# Shaping a nanobody against a PEP-utilising enzyme mobile domain

A helical glutamate, with a tyrosine beside it, is the landmark of this binding site. The target is a PEP-utilising enzyme mobile domain-containing protein from the Terrabacteria group, possibly just one domain of it. All structures here are computed, so every effect on binding is a prediction rather than a measurement.

Target: MPVRAEQQTGNTIKGLGASPGRVTATARVLRGPEDFGQMKQGDVLVAAITTPAWTPLFALAAAVVTDVGGPLSHSSIVAREYGVPAVLGTGVATHRIHSGDVITVDGSGGVVTLP

Starting nanobody: QVQLVESGGGLVQPGGSLRLSCVASGFTISSYGMNWFRQAPGKEREFVAGVGISGRLKYYADSVKGRFTVSRDDAKNTVYLQMNSLKPEDTGVYYCKRNDRNNGRFLWGQGTQVTVSS

Modelled complex:
């Protein structure tokens, strides 16, 4: 039997491991402030980019994943300050992940695993 | 055994002040961001305030901004919420919360009741 794990490298997303920790939880893809009400405690926050207006959502998030973000980005700074696992700068997270997906975020290794 | 214990709640008239404390035991808060949430009867818990690991980044819900101040004293293993200009809509059970960085569980305190009423 072929090893499905290697063929499933497409089920992972790599980025910057900006804040350590490993969590499996429900993803919530938010596109802007009008979506903030969709966020529930313990969701993984998935966004293209975050700004200071997004900061209260980090208090709800089990983890954070972004398309854009480097070591000095808003997401990186806040995730570390709140101790929230984060994988940032993935380039693709908001397109590959859908709200309701159960995903695993490894902020130490910089990897997100899709269903 | 790790736990968070809130205190300082009580009955206060509108416009009054209270200072809540959250004492951690079984761990040190120095490695964690710390948050306050509240829950009114029949409603979900809502974010009130948070303070980052360094103590420099503080965040507030719009409904409490300018009235509440969150702080931490890591030497005393304690988080505070100073609540000024209290309103009846601030009534609820106030919880202290810590994120668990490695497994996504949250550590919650037992809560302390705040009642703002004439």

Numbering runs sequentially along each chain and follows no antibody scheme. At the start, the binder's CDR2 loop meets target Glu81 and Tyr82, while framework Phe37 and Phe47 cover target Pro56, Ala59 and Leu60. CDR3 reaches toward target Gln41 and Gly83. Each step changes the binder and is compared with the baseline, the best design up to that point.

## Step 1: G33A + G55F + D100T

Predicted binding is much stronger with G33A + G55F + D100T. Both glycines only graze the target, whereas Ala33 in CDR1 rests on target Tyr82, and Phe55 in CDR2 lies against target Glu81 and hydrogen-bonds to it through the backbone. In CDR3, Thr100 meets target Val84, where the aspartate has no lasting contact.

Binder Arg56, Lys97 and Asn102 also gain hydrogen bonds, though Ser54 loses its side-chain bond. Added nonpolar contact plausibly helps, but no single change can take the credit. All three enter the baseline.

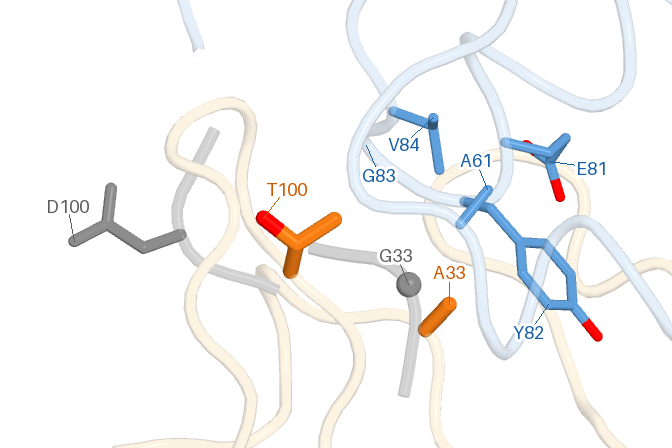
G33A and D100T near target Glu81, Tyr82 and Val84, with old side chains in gray, new ones in orange and target residues in blue. Here and below, any dashes link polar atoms that lie close in one sampled model; the text follows the consensus of the predictions, so the two can differ.

## Step 2: F55I + N102L + N103F

F55I + N102L + N103F makes predicted binding much weaker. Ile55 keeps the contacts with target Glu81, but neither Leu102 nor Phe103 settles on the target. Leucine lacks the amide of Asn102, which bonds to the backbone of target Pro20 and Gly83, a possible cause of the decline. The baseline stays.

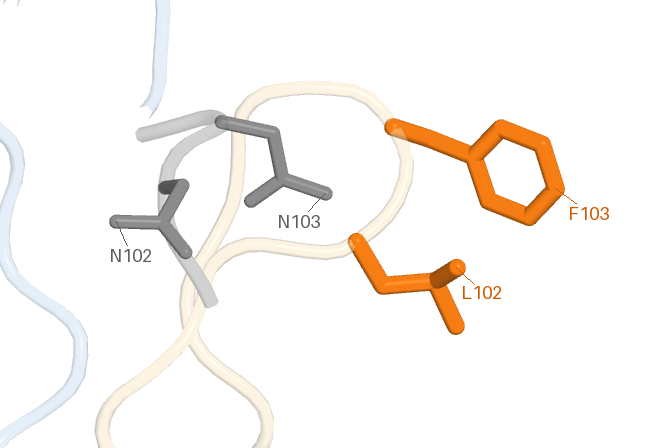
N102L and N103F, with the old binder laid onto the new pose and no target residue close enough to draw.

## Step 3: T100I + F106I

With T100I + F106I, predicted binding is far weaker. Ile100 leaves target Val84. Binder Phe106 spans target Gln41, Leu60 and Ala61, while Ile106 reaches only Gln41, suggesting that a flat ring covers this surface better than a branched chain. Binder Asn102 also loses its hold on target Pro20. Neither change is kept.

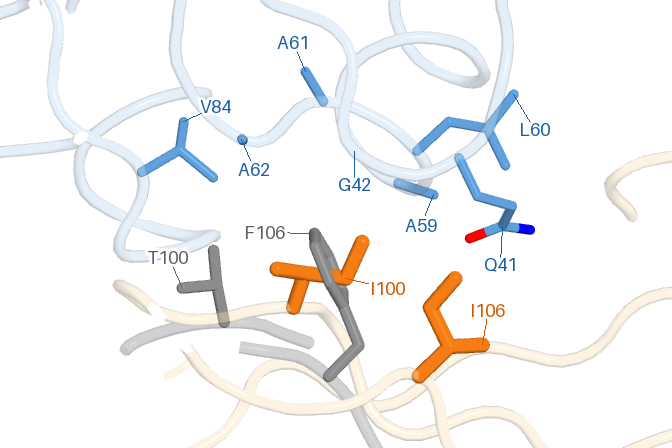
F106I and T100I beside target Gln41, Leu60, Ala61 and Val84.

## Step 4: A33T + G50D + G104T

Predicted binding weakens sharply after A33T + G50D + G104T. No reliable pose emerges, so the new contacts are unknown. Binder Ala33 and Gly50 both lie by target Tyr82, where extra bulk or a buried charge may fit poorly. The set is discarded.

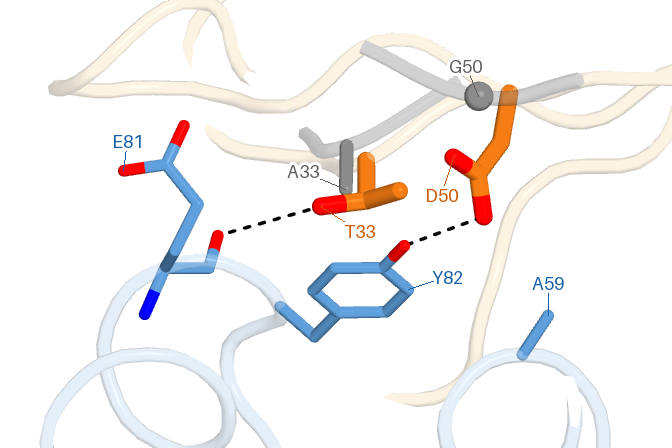
A33T and G50D near target Ala59, Glu81 and Tyr82.

## Step 5: N102Y + F106Y

N102Y + F106Y gives much weaker predicted binding. Tyr102 makes none of the asparagine's contacts. Tyr106 gains a hydrogen bond to the backbone of target Ala61 but no longer rests on Leu60, and binder Trp108 loses its bond to target Gln41. One new hydrogen bond apparently cannot offset these losses, and the baseline stands.

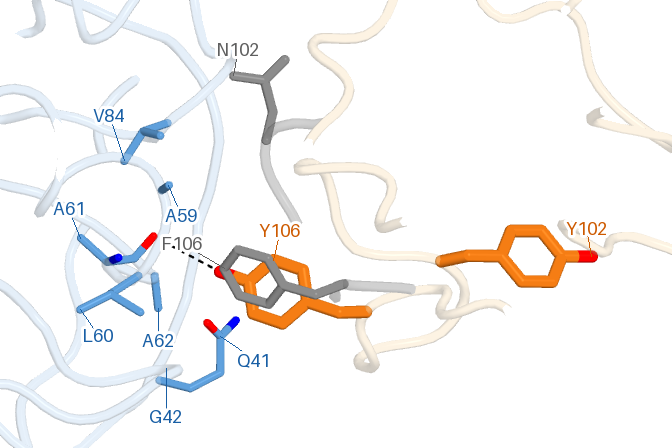
F106Y and N102Y with target Gln41, Leu60, Ala61 and Val84.

## Step 6: R56Y + K97T + F106E

For R56Y + K97T + F106E, predicted binding is far weaker, and the binder cannot be placed with confidence. Threonine is probably too short to bridge target Gln41 and the Ala59 backbone as Lys97 does. Glu106 also puts charge where a ring covers nonpolar surface. All three are dropped.

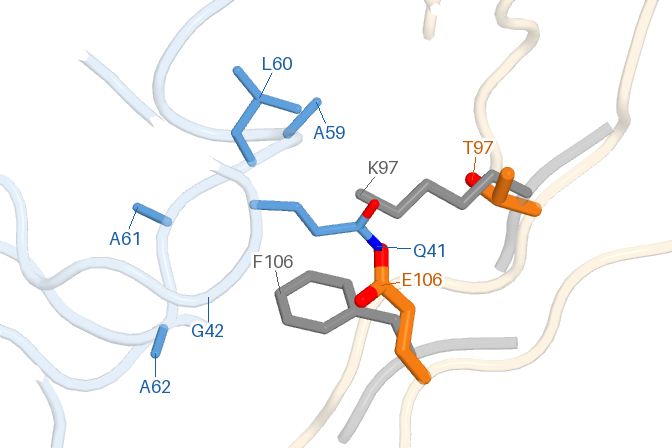
F106E and K97T near target Gln41, Ala59, Leu60 and Ala61.

## Step 7: R105P

R105P makes predicted binding stronger. Neither residue holds a contact with the target, but the surrounding CDR3 contacts shift. Binder Asn99, Arg101 and Asn103 now lie against target Tyr82, Gly83 and Val23, respectively, while Thr100 releases target Val84 and Asn102 releases target Pro20. Proline restricts the backbone and may favor a better-fitting loop shape. It joins the baseline.

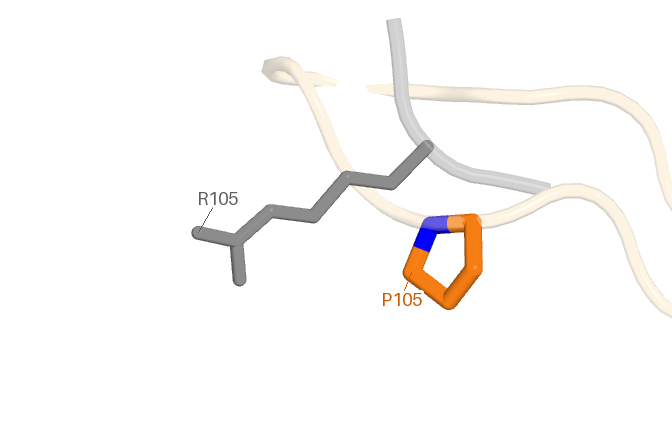
R105P, with no target residue near enough to draw.

## Step 8: S54K

Predicted binding is essentially unchanged by S54K. Both residues bond to target Glu81 through the backbone, and the added positive charge forms no salt bridge. Ser54 remains.

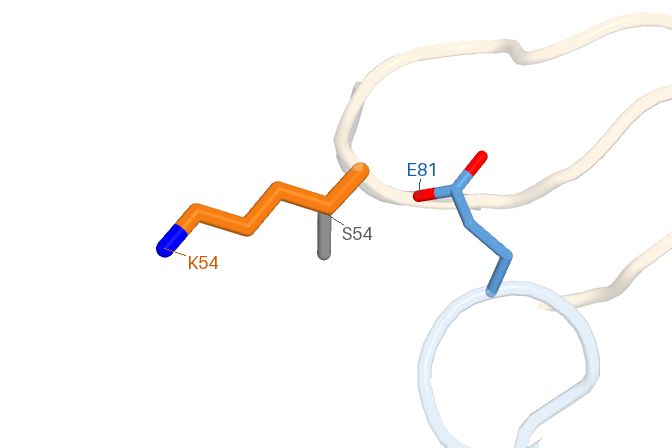
S54K beside target Glu81.

## Step 9: R56K + G104N

R56K + G104N yields stronger predicted binding. Lys56 keeps the backbone bond to target Glu81, position 104 stays clear of the target, and binder Asn103 loses contact with target Val23. These contacts do not explain the gain. Both changes are carried forward.

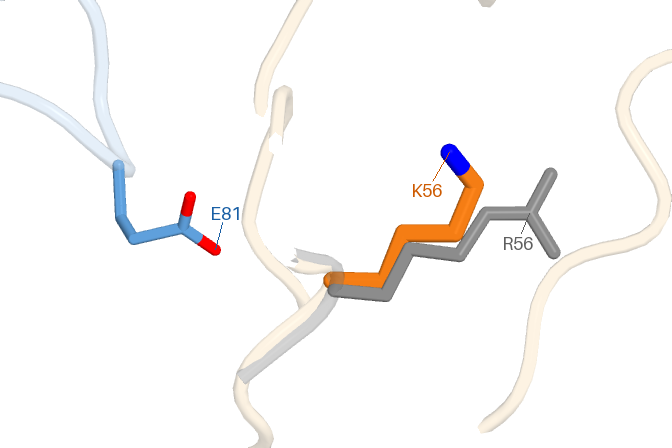
R56K beside target Glu81.

## Step 10: A33D + L57I + Y59E

After A33D + L57I + Y59E, predicted binding is much weaker, with no dependable pose. In the baseline, binder Ala33 touches target Tyr82, Leu57 touches target Glu81, and Tyr59 covers target Thr55, Val78 and Tyr82. Two new carboxylates probably suit this partly nonpolar patch poorly, especially near a glutamate. The baseline is retained.

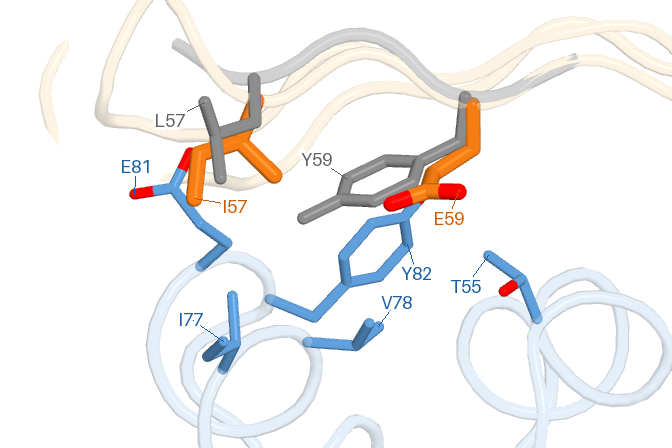
Y59E and L57I near target Thr55, Val78, Glu81 and Tyr82, with the variant laid onto the earlier pose.

## Step 11: K97F + N99I

Predicted binding is weaker with K97F + N99I. Phe97 lies against target Gln41 but cannot make the lysine's two hydrogen bonds. Ile99 touches target Ala59, giving up the asparagine's packing on target Tyr82 and its bond to that backbone. Nonpolar contact seems a poor substitute here, and the pair is set aside.

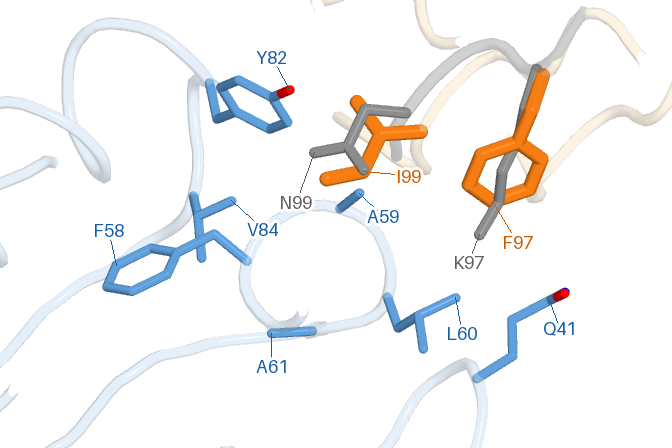
N99I and K97F with target Gln41, Ala59 and Tyr82.

## Step 12: G50L + G52F + Y59F

G50L + G52F + Y59F leaves predicted binding far weaker. The model finds no convincing pose. The two binder glycines skim target Tyr82 and Glu81, so large side chains may crowd the interface. The effect of removing the Tyr59 hydroxyl cannot be separated out, and none of the changes is adopted.

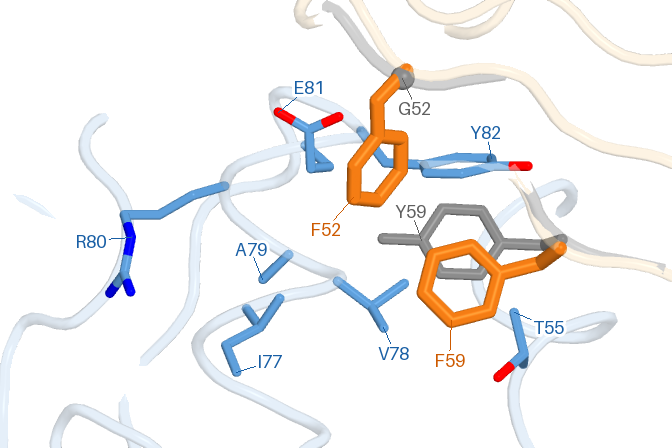
Y59F and G52F near target Val78, Glu81 and Tyr82, with the variant laid onto the earlier pose.

## Step 13: Y59A + K97L

Y59A + K97L weakens predicted binding greatly. Binder Ala59 still touches target Thr55 but falls short of Val78 and Tyr82. Leu97 merely brushes target Ala59 and Leu60, without either hydrogen bond. Both losses probably contribute, and the baseline holds.

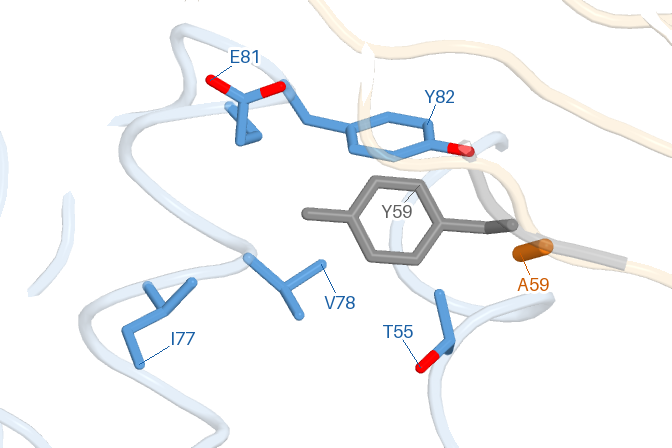
Y59A with target Thr55, Val78 and Tyr82.

## Step 14: S54R

With S54R, predicted binding stays about the same. The backbone bond to target Glu81 persists, and the arginine approaches the like-charged target Arg80 at no evident net cost. As in step 8, the backbone seems to matter more than the side chain. Serine stays.

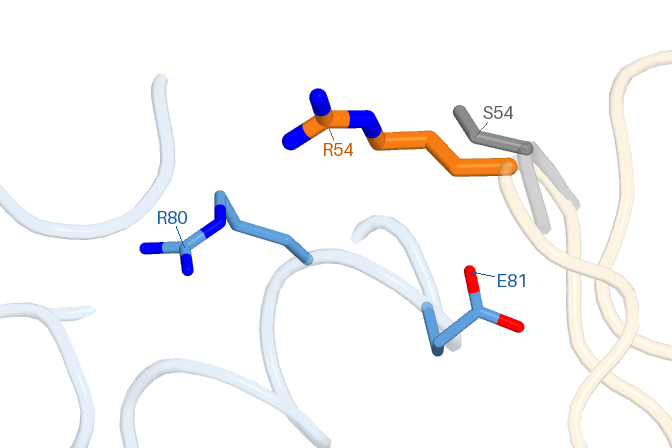
S54R beside target Arg80 and Glu81.

## Step 15: G50V

Predicted binding becomes much weaker with G50V. Valine adds packing on target Tyr82, but binder Asn35 loses both its hydrogen bond and its packing with that residue, and binder Tyr59 leaves target Val78. This single change suggests that glycine leaves room its neighbors need. Gly50 is kept.

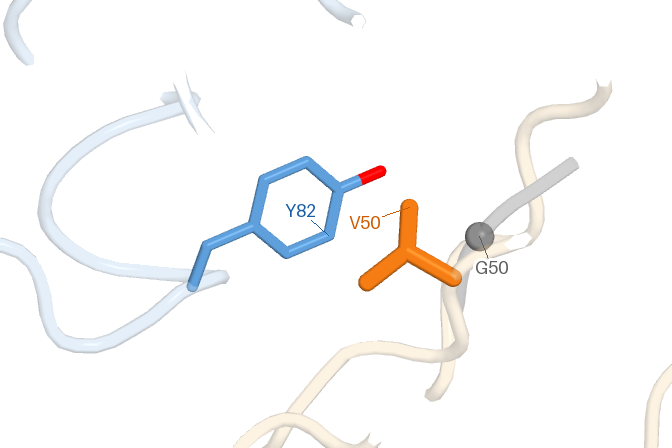
G50V beside target Tyr82.

## Step 16: N99I

N99I alone gives far weaker predicted binding and no trustworthy pose. Isoleucine cannot make the asparagine's bond to the backbone of target Tyr82, which probably helps anchor CDR3. Why the penalty is milder alongside K97F in step 11 is unclear. Asn99 remains.

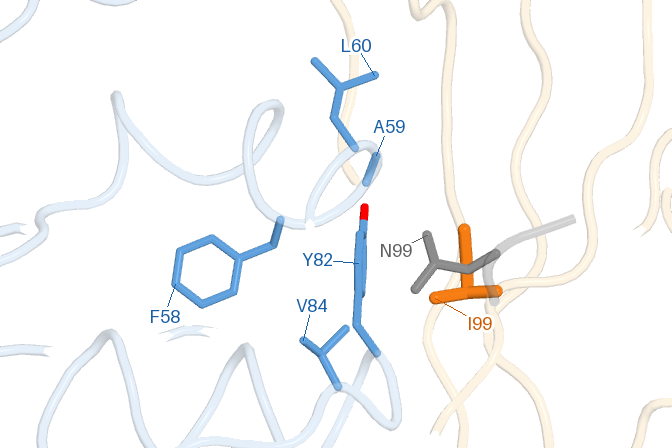
N99I near target Ala59, Tyr82 and Val84.

## Step 17: A33V + G52H

Predicted binding is much weaker for A33V + G52H, and the pose is uncertain. Both changes add bulk where the binder lies close to target Glu81 and Tyr82, so crowding is a reasonable inference. Neither is retained.

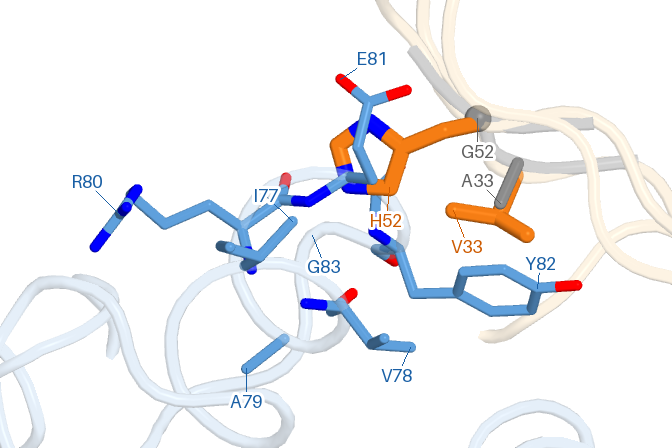
A33V and G52H near target Glu81 and Tyr82, with the variant laid onto the earlier pose.

## The resulting design

The best design is the baseline from step 9, carrying G33A + G55F + R56K + D100T + G104N + R105P. Its modeled interface is confident, and its predicted binding is much stronger than the starting nanobody's.

Final nanobody: QVQLVESGGGLVQPGGSLRLSCVASGFTISSYAMNWFRQAPGKEREFVAGVGISFKLKYYADSVKGRFTVSRDDAKNTVYLQMNSLKPEDTGVYYCKRNTRNNNPFLWGQGTQVTVSS

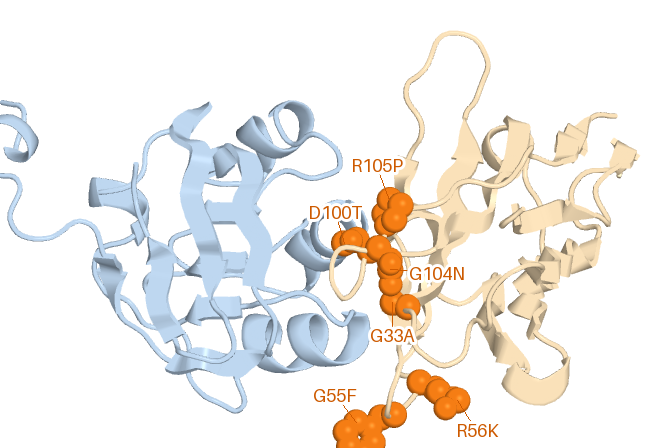
The final complex, with the target in pale blue, the binder in pale orange and side chains that differ from the start as orange spheres.

## What this target asks of a binder

At target Glu81, the predictions favor a cradle of backbone hydrogen bonds from binder residues 53 to 57, with Ile53, Phe55 and Leu57 packed against it. Position 54 tolerates serine, lysine or arginine.

Around target Tyr82, they favor small Ala33, the broad ring of Tyr59, and the hydrogen-bonding amides of Asn35 and Asn99. Gly50 and Gly52 appear to leave necessary space, although only position 50 is tested alone.

Toward target Gln41, Ala59 and Leu60, the preferred arrangement combines the long hydrogen-bond donor Lys97 with aromatic Phe37, Phe47, Phe106 and Trp108. Proline at binder position 105 appears to help indirectly, through loop shape.

The predictions argue against extra bulk or negative charge beside target Glu81 and Tyr82, against trimming the rings at binder positions 59 and 106, and against replacing Lys97 or Asn99 with nonpolar residues. Much of this evidence comes from combined changes, so it is firmest for Gly50, Asn99 and Pro105.